Fitting a nanobody to an eL8-family ribosomal protein

An exposed strand offers backbone hydrogen bonds to any partner that can line up beside it, but the side chains around it are more selective. The site considered here, on a ribosomal protein eL8/eL30/eS12/Gadd45 domain-containing protein from the TACK group of archaea, mixes hydrocarbon surface with charged groups and loop backbone. A binder must cover the first without stranding the others away from water. All structures and effects described here come from computation, not experiment.

Target sequence: MKILNKSQIEGFLSQVVKKGKIIYGTNEVLEELKGSKAVIVSQSIKPNVRQKLYRDCKKNSIPIIEYDGSSIELGRAIGKNFRISVLSIKSTGGYDLKEILPEVKS

Starting nanobody: QVQLQESGGGLVQAGGSLRLSCAKSGRGYITRIMGWFRQAPGKEREFVAAISRRGGSTNYADSVKGRFTILRDKGMNTAYLQMNSLEPEDTAVYYCAALMVNPDGYVIKLFWGQGTQVTVSS

Here is the predicted structure of the unmutated complex.
Amino acid sequence: MKILNKSQIEGFLSQVVKKGKIIYGTNEVLEELKGSKAVIVSQSIKPNVRQKLYRDCKKNSIPIIEYDGSSIELGRAIGKNFRISVLSIKSTGGYDLKEILPEVKS
Amino acid sequence: QVQLQESGGGLVQAGGSLRLSCAKSGRGYITRIMGWFRQAPGKEREFVAAISRRGGSTNYADSVKGRFTILRDKGMNTAYLQMNSLEPEDTAVYYCAALMVNPDGYVIKLFWGQGTQVTVSS
Repeated sequence: MKILNKSQIEGFLSQVVKKGKIIYGTNEVLEELKGSKAVIVSQSIKPNVRQKLYRDCKKNSIPIIEYDGSSIELGRAIGKNFRISVLSIKSTGGYDLKEILPEVKS
Repeated sequence: QVQLQESGGGLVQAGGSLRLSCAKSGRGYITRIMGWFRQAPGKEREFVAAISRRGGSTNYADSVKGRFTILRDKGMNTAYLQMNSLEPEDTAVYYCAALMVNPDGYVIKLFWGQGTQVTVSS
């Protein structure tokens, strides 16, 4: 049992970026949403984009994690020096996704 | 909308006891795990204790095992941290944290309280 905090998400992402597949950017994530294992949104995302992601992710049974950090911090977590407001994990590269999704069913 | 409000902090002598409370208010999210972190000056925020909604499973940091007890009401609207045998190194701001899920079950978010100061004097 874990409280999923910012540091745990960042640690998981630093591993997945090496062996898995991450798509980032609003249009990119929305266009290739099907097959995503999870979507991570930063605090900086525009409200209308957040609402669309919520709707599309629900429709496709994809969990969304509200990352408790800025888009700069999220970009840094995957080795980028620019803002990333949303990303999706397409493949974990063998890492256990429940490190960031301990209890998503009600 | 969702807010967590801590209470019960204060000044206590070493060996004493305090009971912290955290009250959840607002709508739109369902608590799955509720717990406490603490942050002493110059240190990073550290985990203290957590309790799950399902089954009431508890977890404690090694530094507080046997001295602290986390409790909750059945609805997970309130969590409590009973702190006994307090030591000066327990001095910190204590933050309530709750991992919540929206009603549809697809949005996962961590909520934080504002913090309450606990000071243990020798």

Residues are numbered sequentially along each chain, and every mutation is in the binder. In the starting model, binder Y106 and I108 in CDR3 pair their backbone with that of target I64 and E66. Binder I33, F37, A50, A97 and L110 gather around target I3.

Round 1 makes K109I in CDR3. The predicted consequence is greatly weakened binding. Binder K109 lies against target E66, whereas the variant cannot be placed reliably. A long, positive side chain probably suits this acidic neighbor better than a branched hydrocarbon.

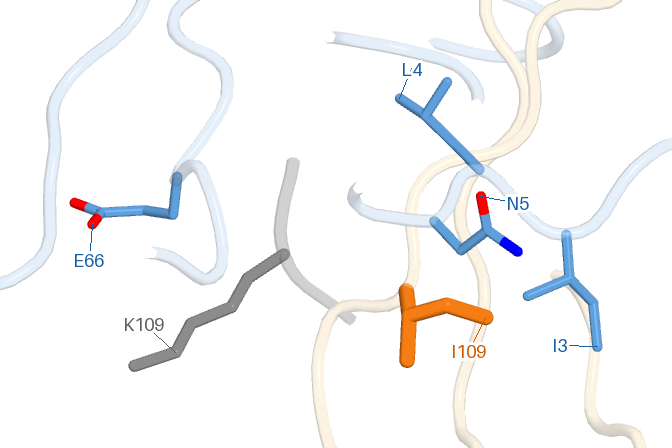
K109I overlaid on the earlier pose near target I3, L4, N5 and E66, with the old side chain gray, the new one orange and target residues blue. Only one of the repeated predictions is pictured each time, with dashes for its possible hydrogen bonds; the description keeps to bonds found in a majority of the models.

Round 2 modifies CDR3 through L99Q/V101M, and predicted affinity holds about steady. Methionine reaches target P102 and V104, where valine only grazed the latter, while glutamine stays as loosely engaged as leucine. The added contact brings no net benefit, and neither mutation is kept.

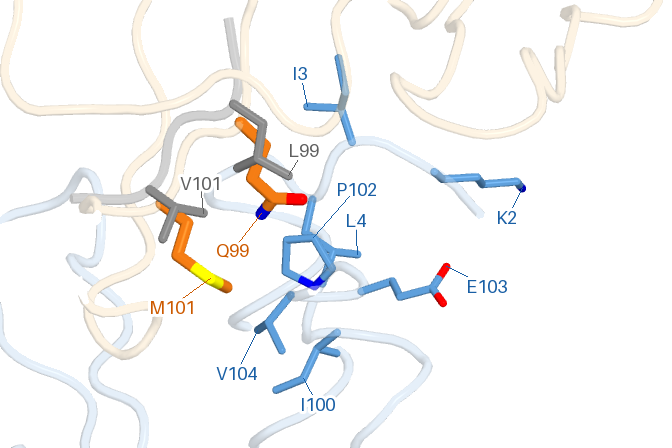
L99Q/V101M near target K2, I3, L4, P102 and V104.

In round 3, calculations indicate that I108E disfavors complex formation. The backbone pairing survives, but the side chain trades target I65 for P102. Putting a carboxylate among these nonpolar groups probably costs hydration without supplying a charged partner.

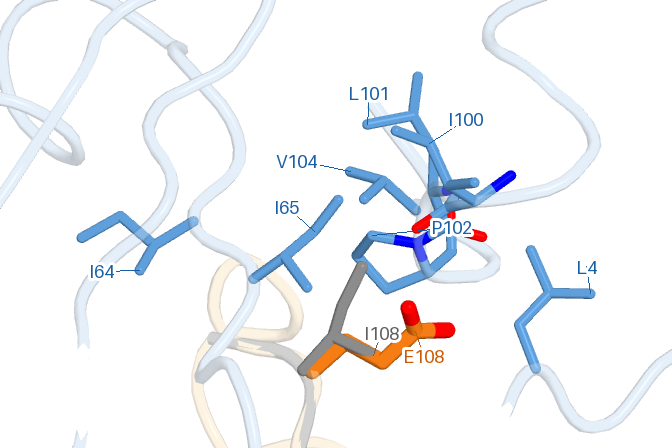
I108E among target L4, I64, I65, L101, P102 and V104.

Round 4 makes Y106S, and the expected result is much weaker binding. The tyrosine rests against target K58 and S61 while its backbone bonds to I64. With serine, no dependable arrangement emerges, suggesting that the ring helps hold the paired strand in place.

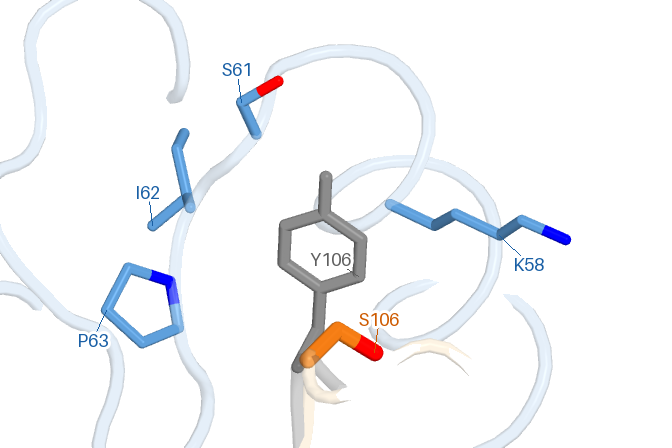
Y106S overlaid on the earlier pose beside target K58, S61, I62 and P63.

Round 5 alters CDR1 and CDR3 through R32L/Y106N, and computed affinity falls sharply. Binder R32 only brushed target E103 and K105, and the variant's placement is uncertain. Losing the ring again is a plausible cause, although the two mutations cannot be separated.

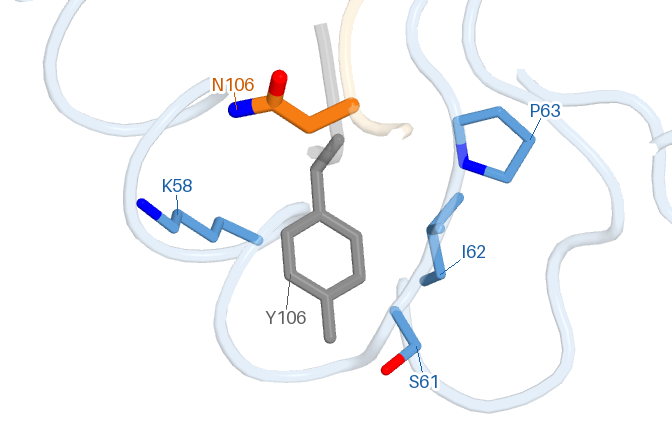
Y106N beside target K58, S61, I62 and P63.

In round 6, calculations indicate that D104E/Y106W disfavors association. Tryptophan retains the backbone bond and meets target Y54, C57, K58 and I64, but glutamate loses the salt bridge that aspartate made with target K58. Either change could be responsible, and the starting design remains the best so far.

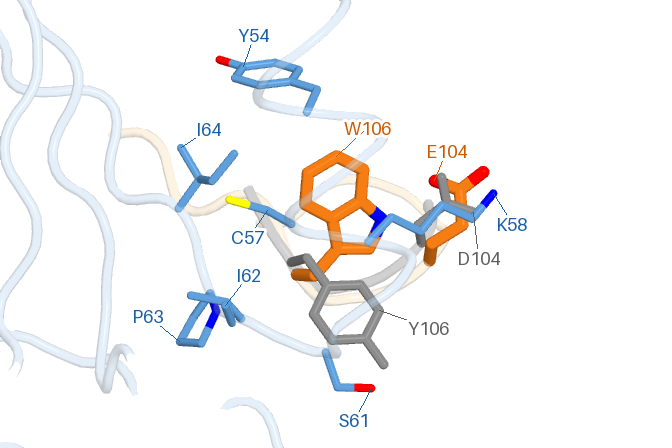
D104E/Y106W near target Y54, C57, K58 and I64.

Round 7 makes Y29K in CDR1, with a large predicted loss of binding as its consequence. The tyrosine has only marginal contact with target Y54, yet the variant yields no trustworthy complex. The contacts do not explain this.

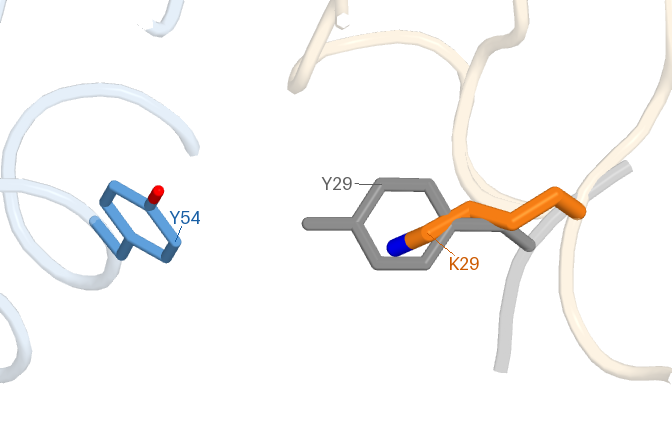
Y29K near target Y54.

Round 8 changes the binder through T58F/L99T, and predicted affinity rises. Binder position 58, in CDR2, merely skims target M1 before and after. At binder position 99, a loosely engaged leucine gives way to a threonine that fits against target L4 and P102 and hydrogen bonds to the L4 backbone. That bond is the likelier source of the gain, though this round does not isolate it. Both mutations are carried forward.

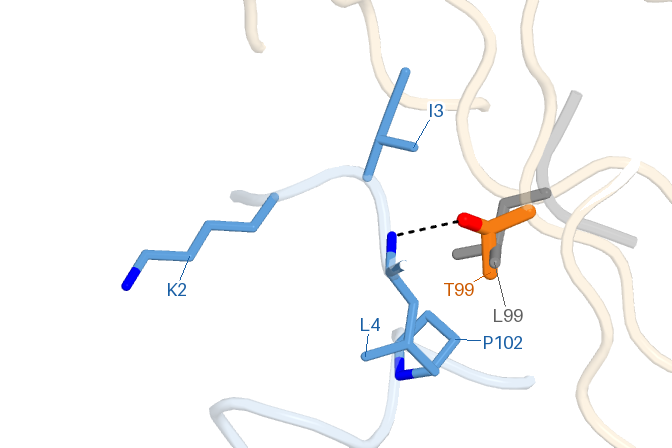
L99T beside target K2, I3, L4 and P102.

In round 9, calculations indicate that Y29I strongly disfavors the complex relative to the best design so far. As with lysine, the binder cannot be positioned with confidence. Since the tyrosine hardly meets target Y54, it may instead support the binder's own loops.

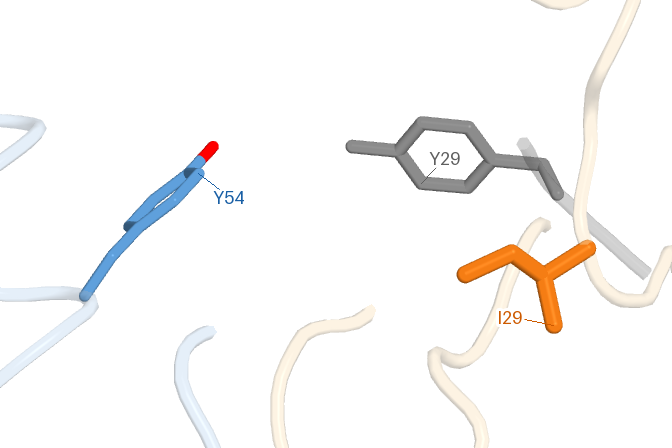
Y29I overlaid on the earlier pose near target Y54.

Round 10 makes V101L, and the modelled result is essentially preserved binding. Valine lightly touches target P102, whereas leucine settles against target V104. This position appears to tolerate several nonpolar shapes, and valine stays.

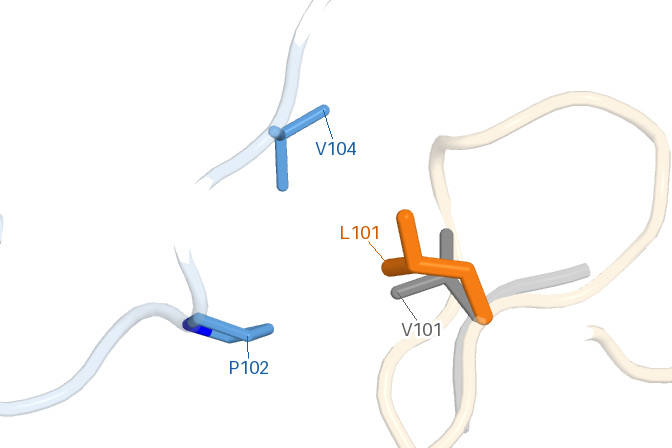
V101L near target P102 and V104.

Round 11 modifies the binder through S57V/Y106W, and expected affinity stays about level. Binder position 57, in CDR2, loses a faint contact with target M1. Tryptophan keeps its contacts with target S61 and the I64 backbone but exchanges K58 for P63 and V104. Another aromatic ring thus seems acceptable here, although neither mutation is retained.

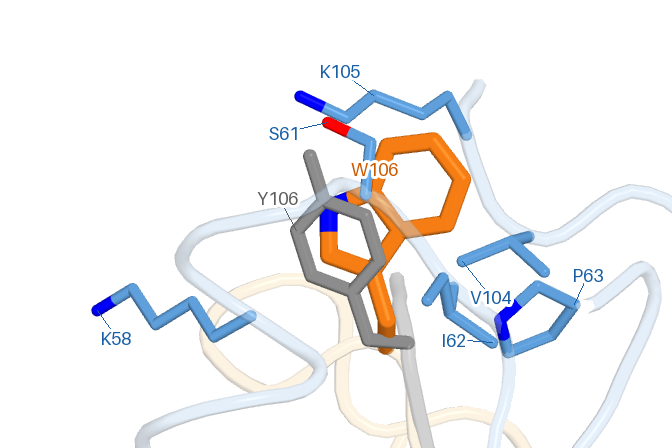
Y106W near target K58, S61, P63 and V104.

In round 12, calculations indicate that G105L favors complex formation. Glycine made no lasting contact, and leucine now lies against Y54 on the target helix. Nearby, binder V101 gains target P102, and binder Y106 gains target P63 and V104. This nonpolar contact apparently outweighs the losses, which include the salt bridge from binder D104 to target K58. The mutation is kept.

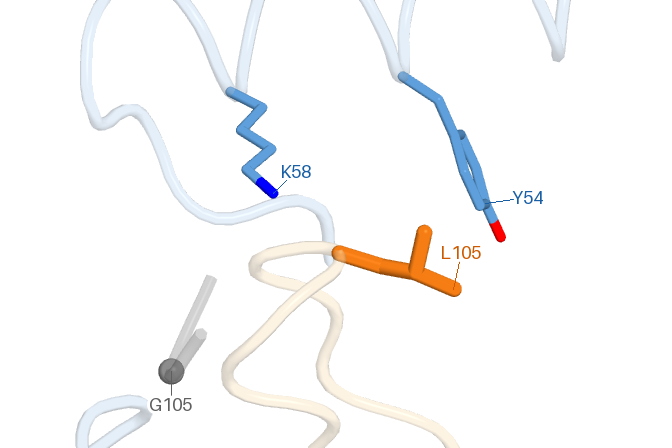
G105L near target Y54 and K58, with the old binder overlaid on the new pose.

Round 13 makes L110T in CDR3, and the predicted consequence is stronger binding. Leucine lay against target I3, N5 and D68, while threonine instead hydrogen bonds to the backbone of target L4. A small hydroxyl-bearing side chain probably suits this partly polar spot, even though binder T99 loses some contact with target L4. L110T joins the best design so far.

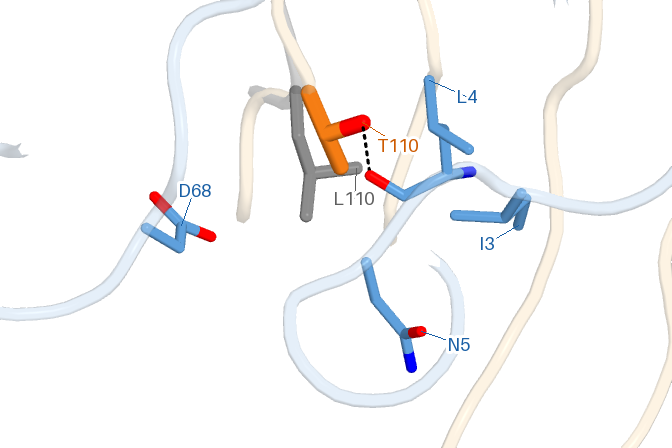
L110T beside target I3, L4, N5 and D68.

Round 14 alters CDR3 through N102V, and computed affinity drops steeply. Asparagine only grazes target V104, and valine has no persistent partner. So small a change in contact does not account for the loss.

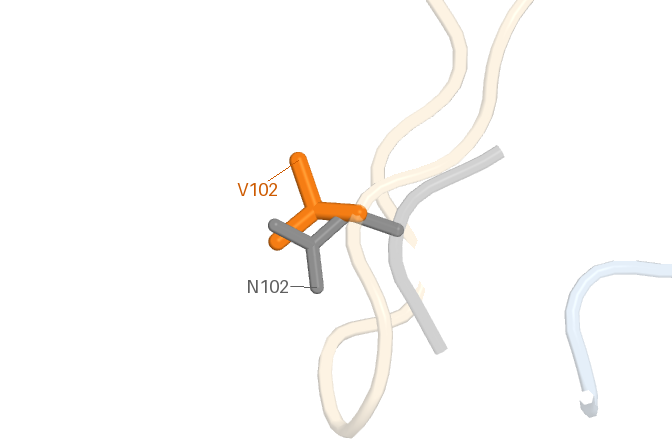
N102V, with no target residue close enough to be drawn.

In round 15, calculations indicate that N102F strongly disfavors association. Phenylalanine also finds no steady partner, and contacts shift elsewhere: binder V101 leaves target P102 and binder I108 leaves target L101, while the framework gains target N5 and binder R54 forms a salt bridge with target E103. Both replacements suggest that asparagine helps shape CDR3.

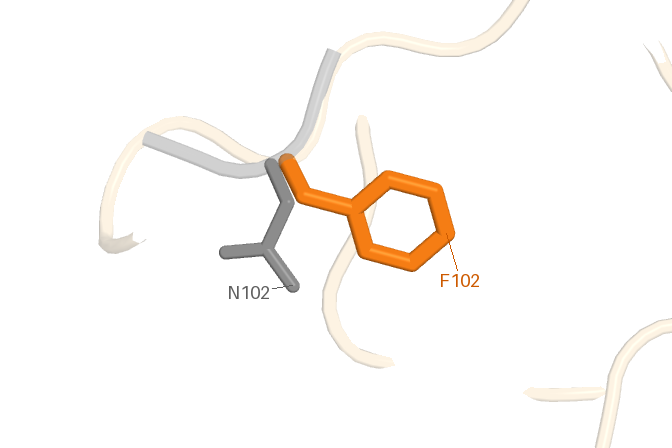
N102F, with no target residue within drawing distance.

Round 16 makes the reversion T99L, and the predicted result is much weaker binding. Leucine contacts target L4 and P102, but its side chain cannot hydrogen bond to the L4 backbone. This isolates binder position 99 and supports the inference that threonine drove the gain in round 8.

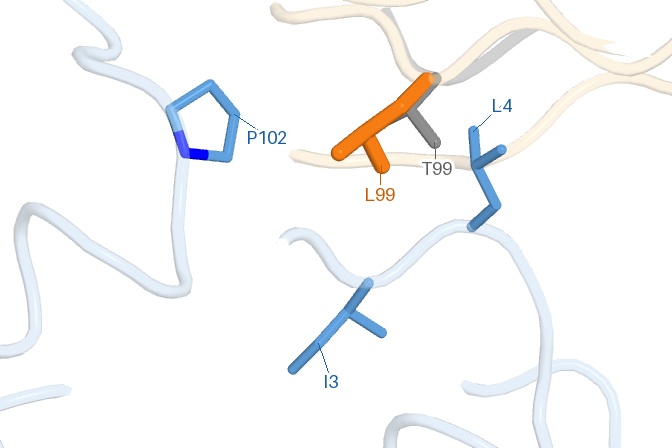
T99L beside target I3, L4 and P102.

Round 17 modifies the binder through A50W/I108F, and modelled affinity falls a long way. Tryptophan in CDR2 covers target K2 and I3, where alanine scarcely reached I3. Phenylalanine preserves the strand pairing but trades target V104 for P63. Meanwhile, binder I30 and R32 lose contacts with target P102, K105 and S106. The added bulk may displace the target's tail, though neither mutation can be blamed alone.

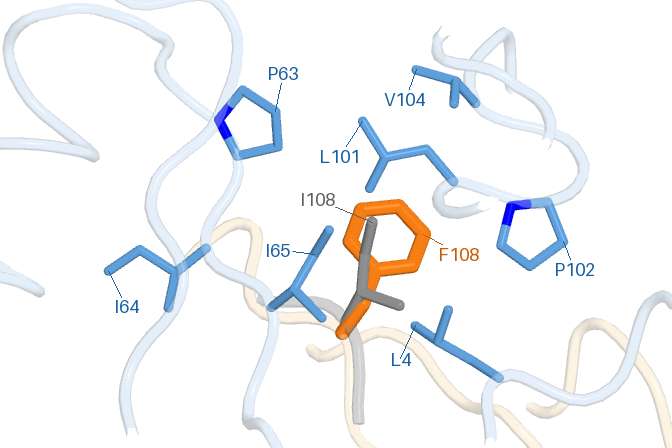
I108F among target P63, I65, L101, P102 and V104.

The best design overall is that of round 13, which carries T58F/L99T/G105L/L110T. It is predicted to bind far better than the starting nanobody, with a confidently modelled interface.

Final sequence: QVQLQESGGGLVQAGGSLRLSCAKSGRGYITRIMGWFRQAPGKEREFVAAISRRGGSFNYADSVKGRFTILRDKGMNTAYLQMNSLEPEDTAVYYCAATMVNPDLYVIKTFWGQGTQVTVSS

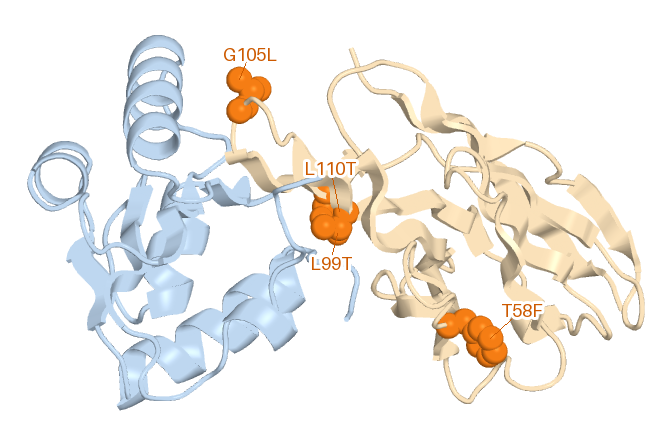
The final complex, with the target pale blue, the binder pale orange and the side chains that differ from the start as orange spheres.

The predictions favor a binder whose CDR3 pairs with the backbone of target I64 and E66, using an aromatic residue at binder position 106 and isoleucine at 108, with lysine at 109 beside target E66. They favor threonines at binder positions 99 and 110 to hydrogen bond with the backbone of target L4, and leucine at 105 to cover target Y54. Binder I33 and F37 supply nonpolar cover for target I3, while binder position 101 accepts several hydrophobic side chains.

The predictions argue against a negative charge at binder position 108, a small polar residue at 106, and enlarging 50 and 108 together. They also favor keeping binder Y29 and N102, which hardly contact the target yet tolerate none of the replacements tried.